Q: How can a small helical binder hold a mostly helical surface where greasy leucines and alanines are interspersed with polar and charged side chains?

A: It has to cover the nonpolar patches without denying nearby polar groups their hydrogen bonds. Here the target comes from a cyanobacterial protein classed with polyketide synthase modules and related proteins, and the minibinder has 88 residues. All structures and binding effects described are inferred by computation, not observed.

Q: The target sequence is: MNASEQAKGLEITSKIASIVNLFKQYFPDGKADLKPWHNDPDTINLVDPDSIDIAFHFPGWSRKIQSRSILLQIRFHQDLVDNKQRLIGIETAGFNHTGEVWRLSTVDNWQLEGRCLPTEEITNKLKEFCRDIFQLF

The starting binder is: QNRNLFYLFFFITLHRALIEYLVERKGMSREEAQAFMIKILRNPELSKKLFQFFQQALTLFQEADDEDEEEIKEKLFRLFEEFLKENQ

Computed backbone of the complex, before any changes:
Amino acid sequence: MNASEQAKGLEITSKIASIVNLFKQYFPDGKADLKPWHNDPDTINLVDPDSIDIAFHFPGWSRKIQSRSILLQIRFHQDLVDNKQRLIGIETAGFNHTGEVWRLSTVDNWQLEGRCLPTEEITNKLKEFCRDIFQLF
Amino acid sequence: QNRNLFYLFFFITLHRALIEYLVERKGMSREEAQAFMIKILRNPELSKKLFQFFQQALTLFQEADDEDEEEIKEKLFRLFEEFLKENQ
Repeated sequence: MNASEQAKGLEITSKIASIVNLFKQYFPDGKADLKPWHNDPDTINLVDPDSIDIAFHFPGWSRKIQSRSILLQIRFHQDLVDNKQRLIGIETAGFNHTGEVWRLSTVDNWQLEGRCLPTEEITNKLKEFCRDIFQLF
Repeated sequence: QNRNLFYLFFFITLHRALIEYLVERKGMSREEAQAFMIKILRNPELSKKLFQFFQQALTLFQEADDEDEEEIKEKLFRLFEEFLKENQ
């Protein structure tokens, strides 16, 4: 779900703000989009209600990043017994005009898969970014 | 929804300002300052205290005009310094 919709309360709002600043430090040209989903009837069932979703848009297509946008998804599981949310994992996905190009998933053994992959330098930055997010939660 | 976006942009701005304070006035690298922020935000008691100082900063931004920009920055830095002293 959009980070703007998940930012209910001070703790989560501050953590989302920190995540945006962390991404900017790793990728200075990326601009945060706190509302990547439009929630129209055709797409609303594709949105995970238990995630925090932030897109980052670059000024142009990057050969090193192999995308124009990166979607960050921080996935949680709500424990029905104690009603607590637990971090399951983090995914980052690269997009261009054809859709998703690559995906790095921490829940899938930190695997990077796709048609065209970012450079090793960019991949390492993405992994460091994900490690920092785990430290916040 | 516009309220949530306002608070998110405000908090993004304040977190960036605190990073700049840590780099400029405390001699940290940007990496050290980010690690320090993570430590604060994962600690519920420190995170609550940091938010209390952010509430004071919100009042400063609501009352400020563009001519007071350097004064507002200095007031924010004093608030950050007080926060750090109280939690050492």

What does L8W/I12L/Q34T do?

A: In the binder's first helix, Leu8 nestles among target Ser4, Ala7, Thr13, Ile16 and Leu34, while Ile12 covers target Ala17 and Val20 and has a backbone hydrogen bond with Asn21. Second-helix Gln34 meets target Leu22 and Gln25. The combination is expected to hurt badly. No reliable bound arrangement emerges; tryptophan may be too bulky, but no change is isolated.

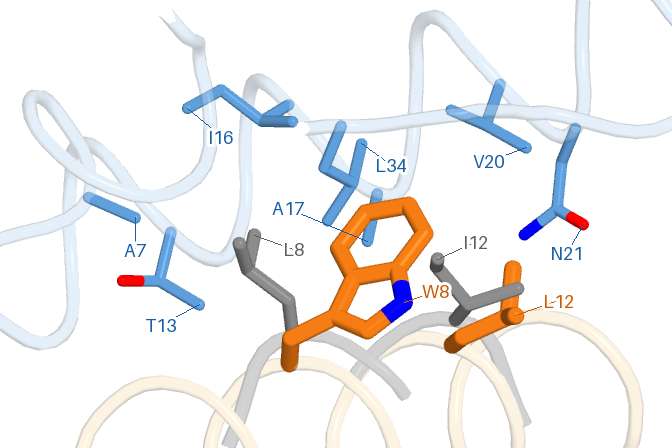
L8W and I12L near target Thr13, Ile16, Ala17 and Val20, with old side chains gray, new ones orange and target residues blue. These views use one predicted model apiece and draw its polar contacts as dashes; the text follows the consensus of the predictions, so the two can differ.

Q: What about I12M, at that same contact with target Ala17 and Val20?

A: It is predicted to diminish binding sharply, leaving no trustworthy placement. Methionine is also hydrophobic, so the site probably favors isoleucine's compact, branched shape.

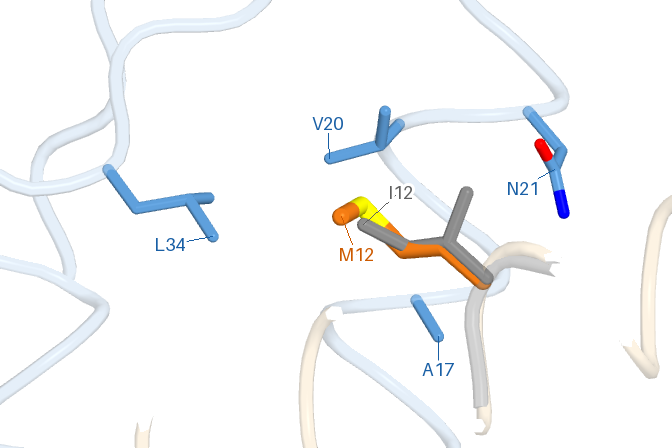
I12M beside target Ala17, Val20 and Asn21.

Q: And F51A, where the third helix touches target Leu10?

A: This design is more likely to bind, by the model, and becomes the current lead. Alanine still reaches Leu10, although binder His15 loses touch with target Ser14. The ring may have been more bulk than the spot needs.

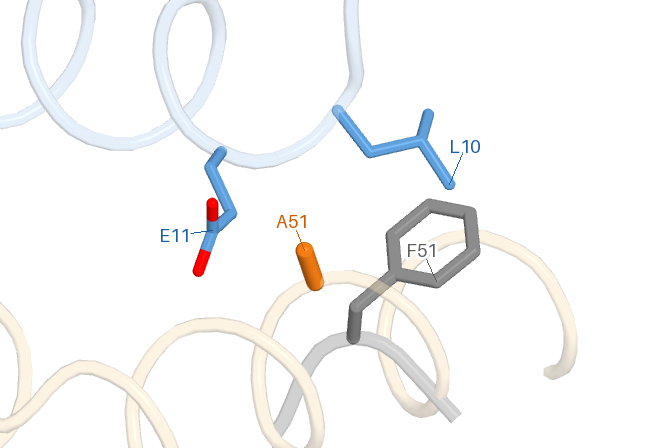
F51A beside target Leu10 and Glu11.

Q: How does Q34N/I38H fare?

A: Binder Gln34 lies against target Leu22 and hydrogen-bonds to Gln25; its second-helix neighbor Ile38 spans target Leu22, Asp132, Gln135 and Leu136. The pair is expected to hurt. Asn34 keeps the bond but leaves Leu22, and His38 bonds to target Ser18 but leaves Gln135. The new bond may not repay the lost packing.

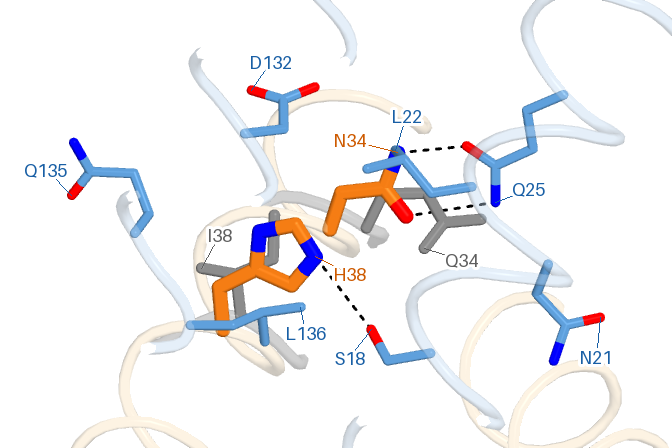
Q34N and I38H near target Ser18, Leu22, Gln25 and Leu136.

Q: R42E reverses a charge in the second helix. What follows?

A: Arg42 rests against target Gln135 and hydrogen-bonds to its backbone. Predicted binding is about unchanged, so the current lead stays. Glutamate only grazes Gln135, while binder Ser47 gains a bond to target Glu11. The arginine's bond seems dispensable or offset.

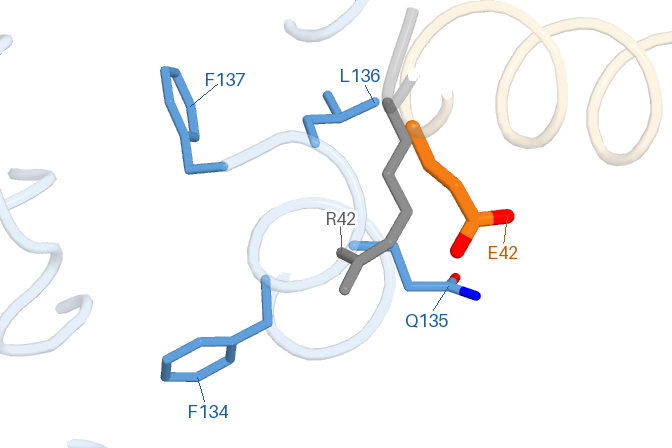
R42E near target Gln135 and Leu136.

Q: What about Q1S/L5E, at the binder's N-terminus?

A: Gln1 only brushes target Ser4, Glu5 and Lys35, while Leu5 leans on target Ser4 and Leu34. The pair is predicted to boost binding and is carried forward. Neither new residue makes much contact, so the contacts don't explain the gain; polar groups may simply suit this edge.

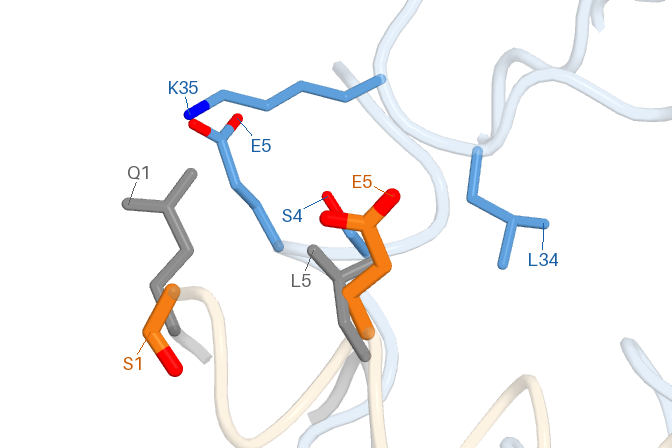
Q1S and L5E near target Ser4, Glu5, Leu34 and Lys35.

Q: And Y7F/I38L?

A: First-helix Tyr7 skims target Thr13, and Ile38 spans the patch around target Leu22 and Leu136. By the model, this design is less likely to bind. Phe7 remains marginal, Leu38 lets go of target Leu22 and Gln135, and binder Gln34 and Leu41 also lose contacts. Altered branching at 38 is a plausible, unisolated cause.

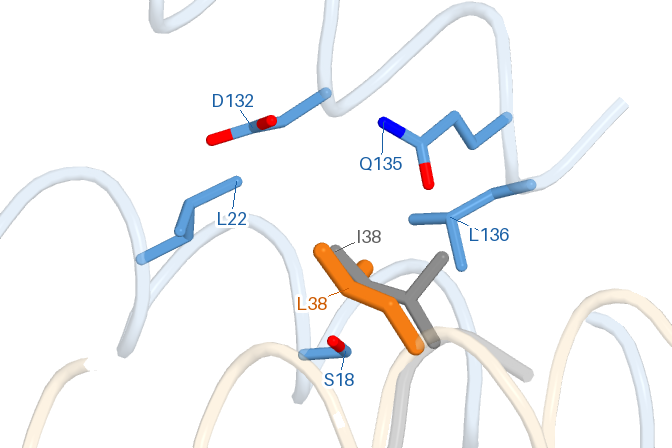
I38L among target Leu22, Asp132, Gln135 and Leu136.

Q: What happens with E31Q/Q34Y/R42T, all in the second helix?

A: Glu31 hardly reaches target Gln25, Gln34 bonds to that side chain, and Arg42 bonds to the backbone of target Gln135. Together the changes are expected to hurt severely. Tyr34 trades its Gln25 bond for one to the backbone of target Asn21, Thr42 touches target Gln135 and Leu136, and Gln31 stays peripheral. These contacts don't clearly explain so large a loss.

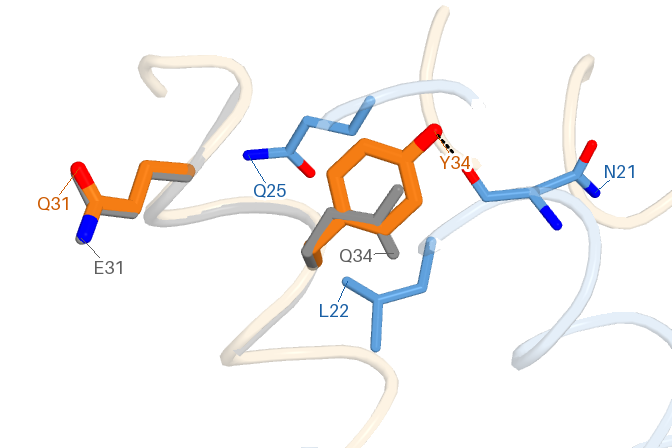
E31Q and Q34Y near target Asn21, Leu22 and Gln25.

Q: How about F11V/I72R?

A: First-helix Phe11 covers target Leu10, Thr13 and Ser14; fourth-helix Ile72 has no lasting target contact. The pair is predicted to diminish binding. Val11 meets target Thr13 and Ala17, and binder Tyr7 settles against Leu10 and Thr13, but binder His15 and Lys48 lose hydrogen bonds. Arg72 remains off the interface and might disturb the binder's own fold.

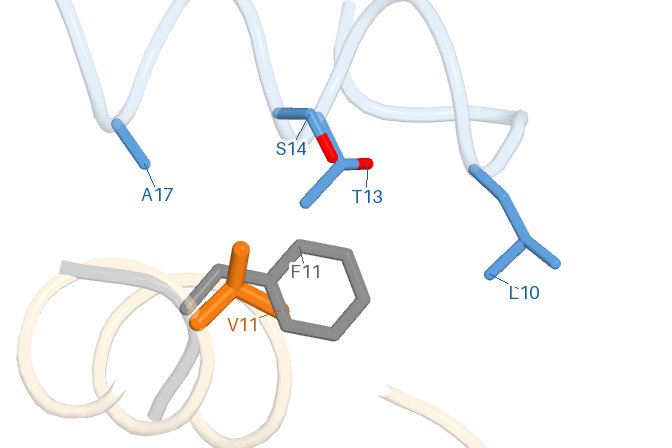
F11V beside target Leu10, Thr13, Ser14 and Ala17.

Q: N4Q/Q34N lengthens one amide and shortens another. With what result?

A: First-helix Asn4 bonds to the backbone of target Ser4, and Gln34 meets target Leu22 and Gln25. The design is about as likely to bind as the current lead, which stands. Gln4 reaches the backbone of target Glu5 and Ala7 instead, and Asn34 retains both partners. Either amide length may serve, or the effects may cancel.

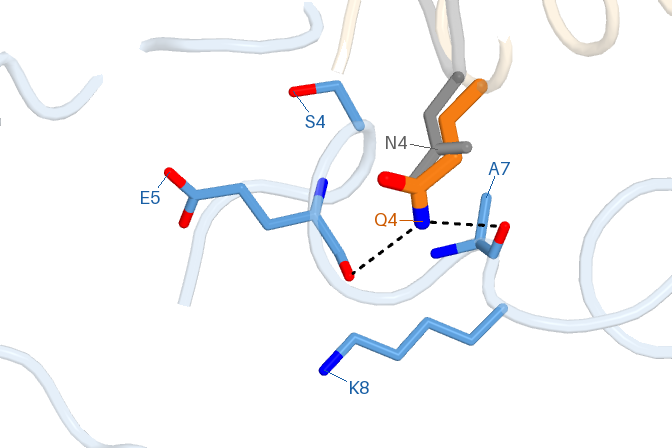
N4Q near target Ser4, Glu5, Ala7 and Lys8.

Q: What of E45K, at a third-helix residue with no consistent target contact?

A: It is predicted to diminish binding greatly. Lysine makes no steady contact either, yet binder Ile38, Leu41 and Lys48 lose contacts with target Asp132, Ser14 and Glu11, respectively. The charge reversal may shift the binder's helices.

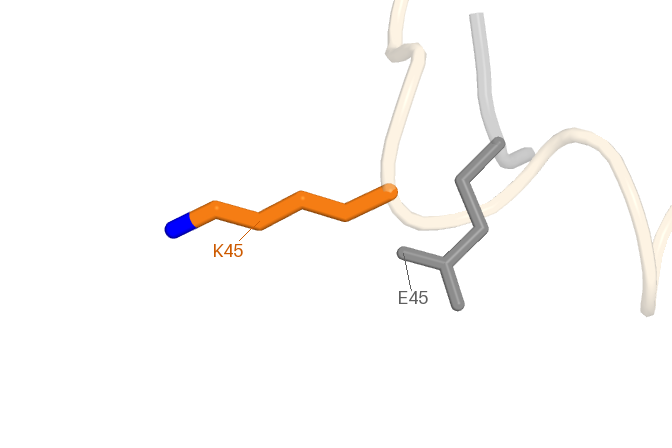
E45K, with no target residue close enough to draw.

Q: And I12L/R42N/F54Y?

A: Ile12 sits against target Ala17, Val20 and Leu34, Arg42 bonds to target Gln135, and third-helix Phe54 touches target Ser14. This design is far less likely to bind, by the model, and has no dependable docked structure. Ile12 is the suspect, given I12M, though the other changes may contribute.

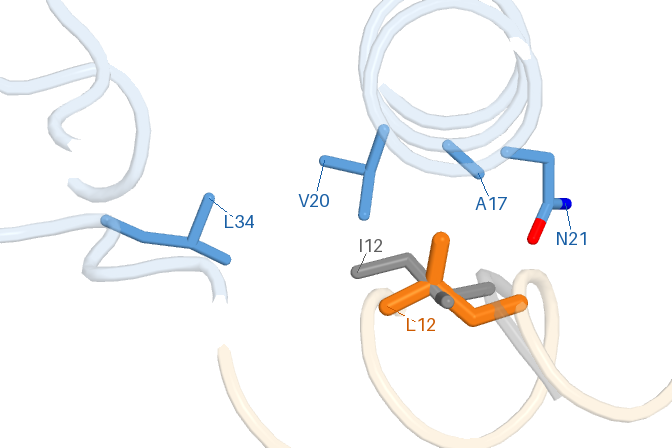
I12L near target Ala17, Val20, Asn21 and Leu34.

Q: What does I38H do alone, replacing the isoleucine between target Leu22 and Leu136?

A: It is expected to hurt a great deal. Histidine again bonds to target Ser18 and loses Gln135, while binder Gln34 abandons target Gln25 for Ser18. A polar ring apparently fits this largely greasy patch poorly and diverts its neighbor.

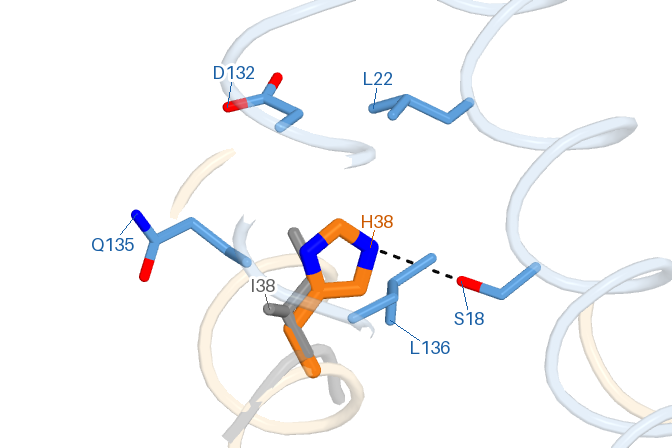
I38H among target Ser18, Leu22, Asp132 and Leu136.

Q: What about N4Q/F11V/E31A?

A: Asn4 bonds to target Ser4, Phe11 covers target Leu10, Thr13 and Ser14, and Glu31 grazes target Gln25. The combination is predicted to boost binding and becomes the current lead. Gln4 bonds to the backbone of target Ser4, Glu5 and Ala7 and lies along Ala7 and Lys8. Val11 meets target Thr13 and Ala17, while Ala31 stays marginal. Binder Tyr7 moves against target Leu10 and Thr13, and binder Glu5 forms a salt bridge with target Lys35. The first helix may seat better, but N4Q and F11V brought no gain in their earlier pairings, so the credit stays with the set.

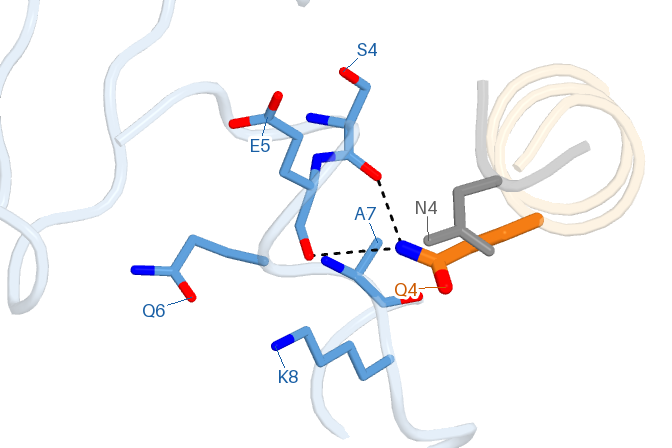
N4Q beside target Ser4, Glu5, Ala7 and Lys8.

Q: And A51K, at the contact with target Leu10?

A: It is expected to hurt heavily, and no convincing complex forms. With alanine also preferred over phenylalanine, this position seems to favor something small and uncharged.

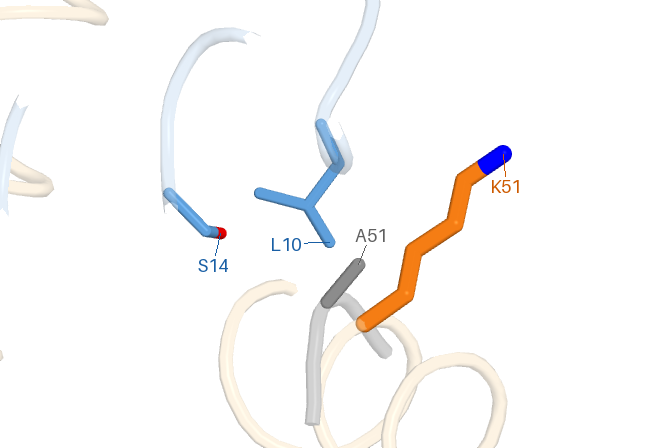
A51K near target Leu10 and Ser14.

Q: How does I38L/R42F/F54T fare?

A: Ile38 spans its usual patch, Arg42 now only brushes target Gln135 and Leu136, and Phe54 touches target Ser14. By the model, binding is much less likely. Leu38 keeps only target Leu22, Phe42 takes over Asp132, Gln135 and Leu136, and Thr54 loses steady contact. The new ring seemingly cannot make up for what is lost at 38 and 54.

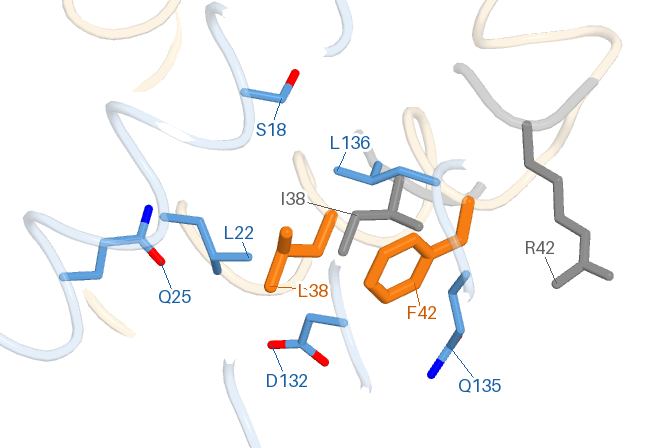
I38L and R42F near target Leu22, Asp132, Gln135 and Leu136.

Q: What about L41F, where second-helix Leu41 bridges target Ser14 and Leu136?

A: A steep drop in binding is predicted. The ring adds target Lys15 and Ser18, but binder Ile38 loses target Leu136, and binder Ser47 and Lys48 no longer lie against target Glu11, though Ser47 bonds to it. The extra bulk probably displaces neighboring contacts.

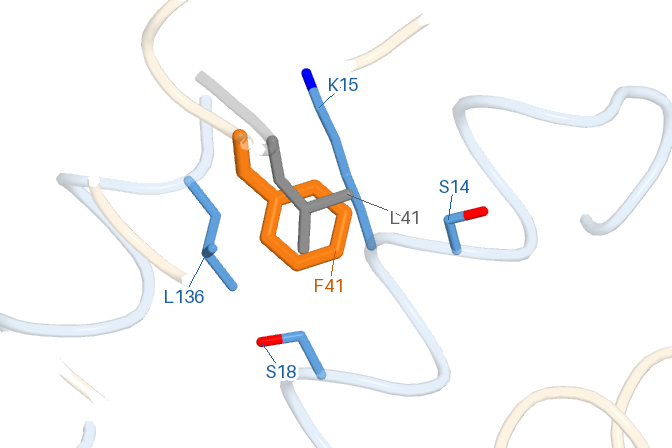
L41F among target Ser14, Lys15, Ser18 and Leu136.

Q: Which design is best overall?

A: The one combining F51A, Q1S/L5E and N4Q/F11V/E31A. It has a confidently modelled interface and is far more likely to bind than the start, by the model.

Its sequence is: SNRQEFYLFFVITLHRALIEYLVERKGMSRAEAQAFMIKILRNPELSKKLAQFFQQALTLFQEADDEDEEEIKEKLFRLFEEFLKENQ

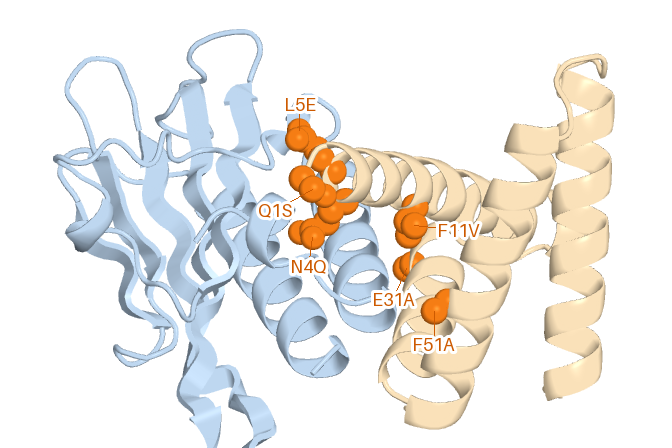
The final complex, with the target pale blue, the binder pale orange and changed side chains as orange spheres.

Q: What does this target want from a binder?

A: The predictions favor closely fitted aliphatic side chains at the center: Ile12 against target Ala17 and Val20, Ile38 and Leu41 around target Leu136, and small Ala51 at target Leu10. Binder Leu8, Val11 and Phe54 extend the nonpolar cover, though none is tested alone.

Around the edges they favor polar partners: an amide at binder position 4 for the target's N-terminal backbone, another at 34 for target Gln25, and Glu5 near target Lys35. Position 42 tolerates either charge.

They disfavor reshaping either isoleucine, even to leucine, adding bulk at 41 or 51, and placing lysine at 45, away from direct contact. An extra hydrogen bond or a larger ring is no predicted bargain when it unsettles the packing nearby.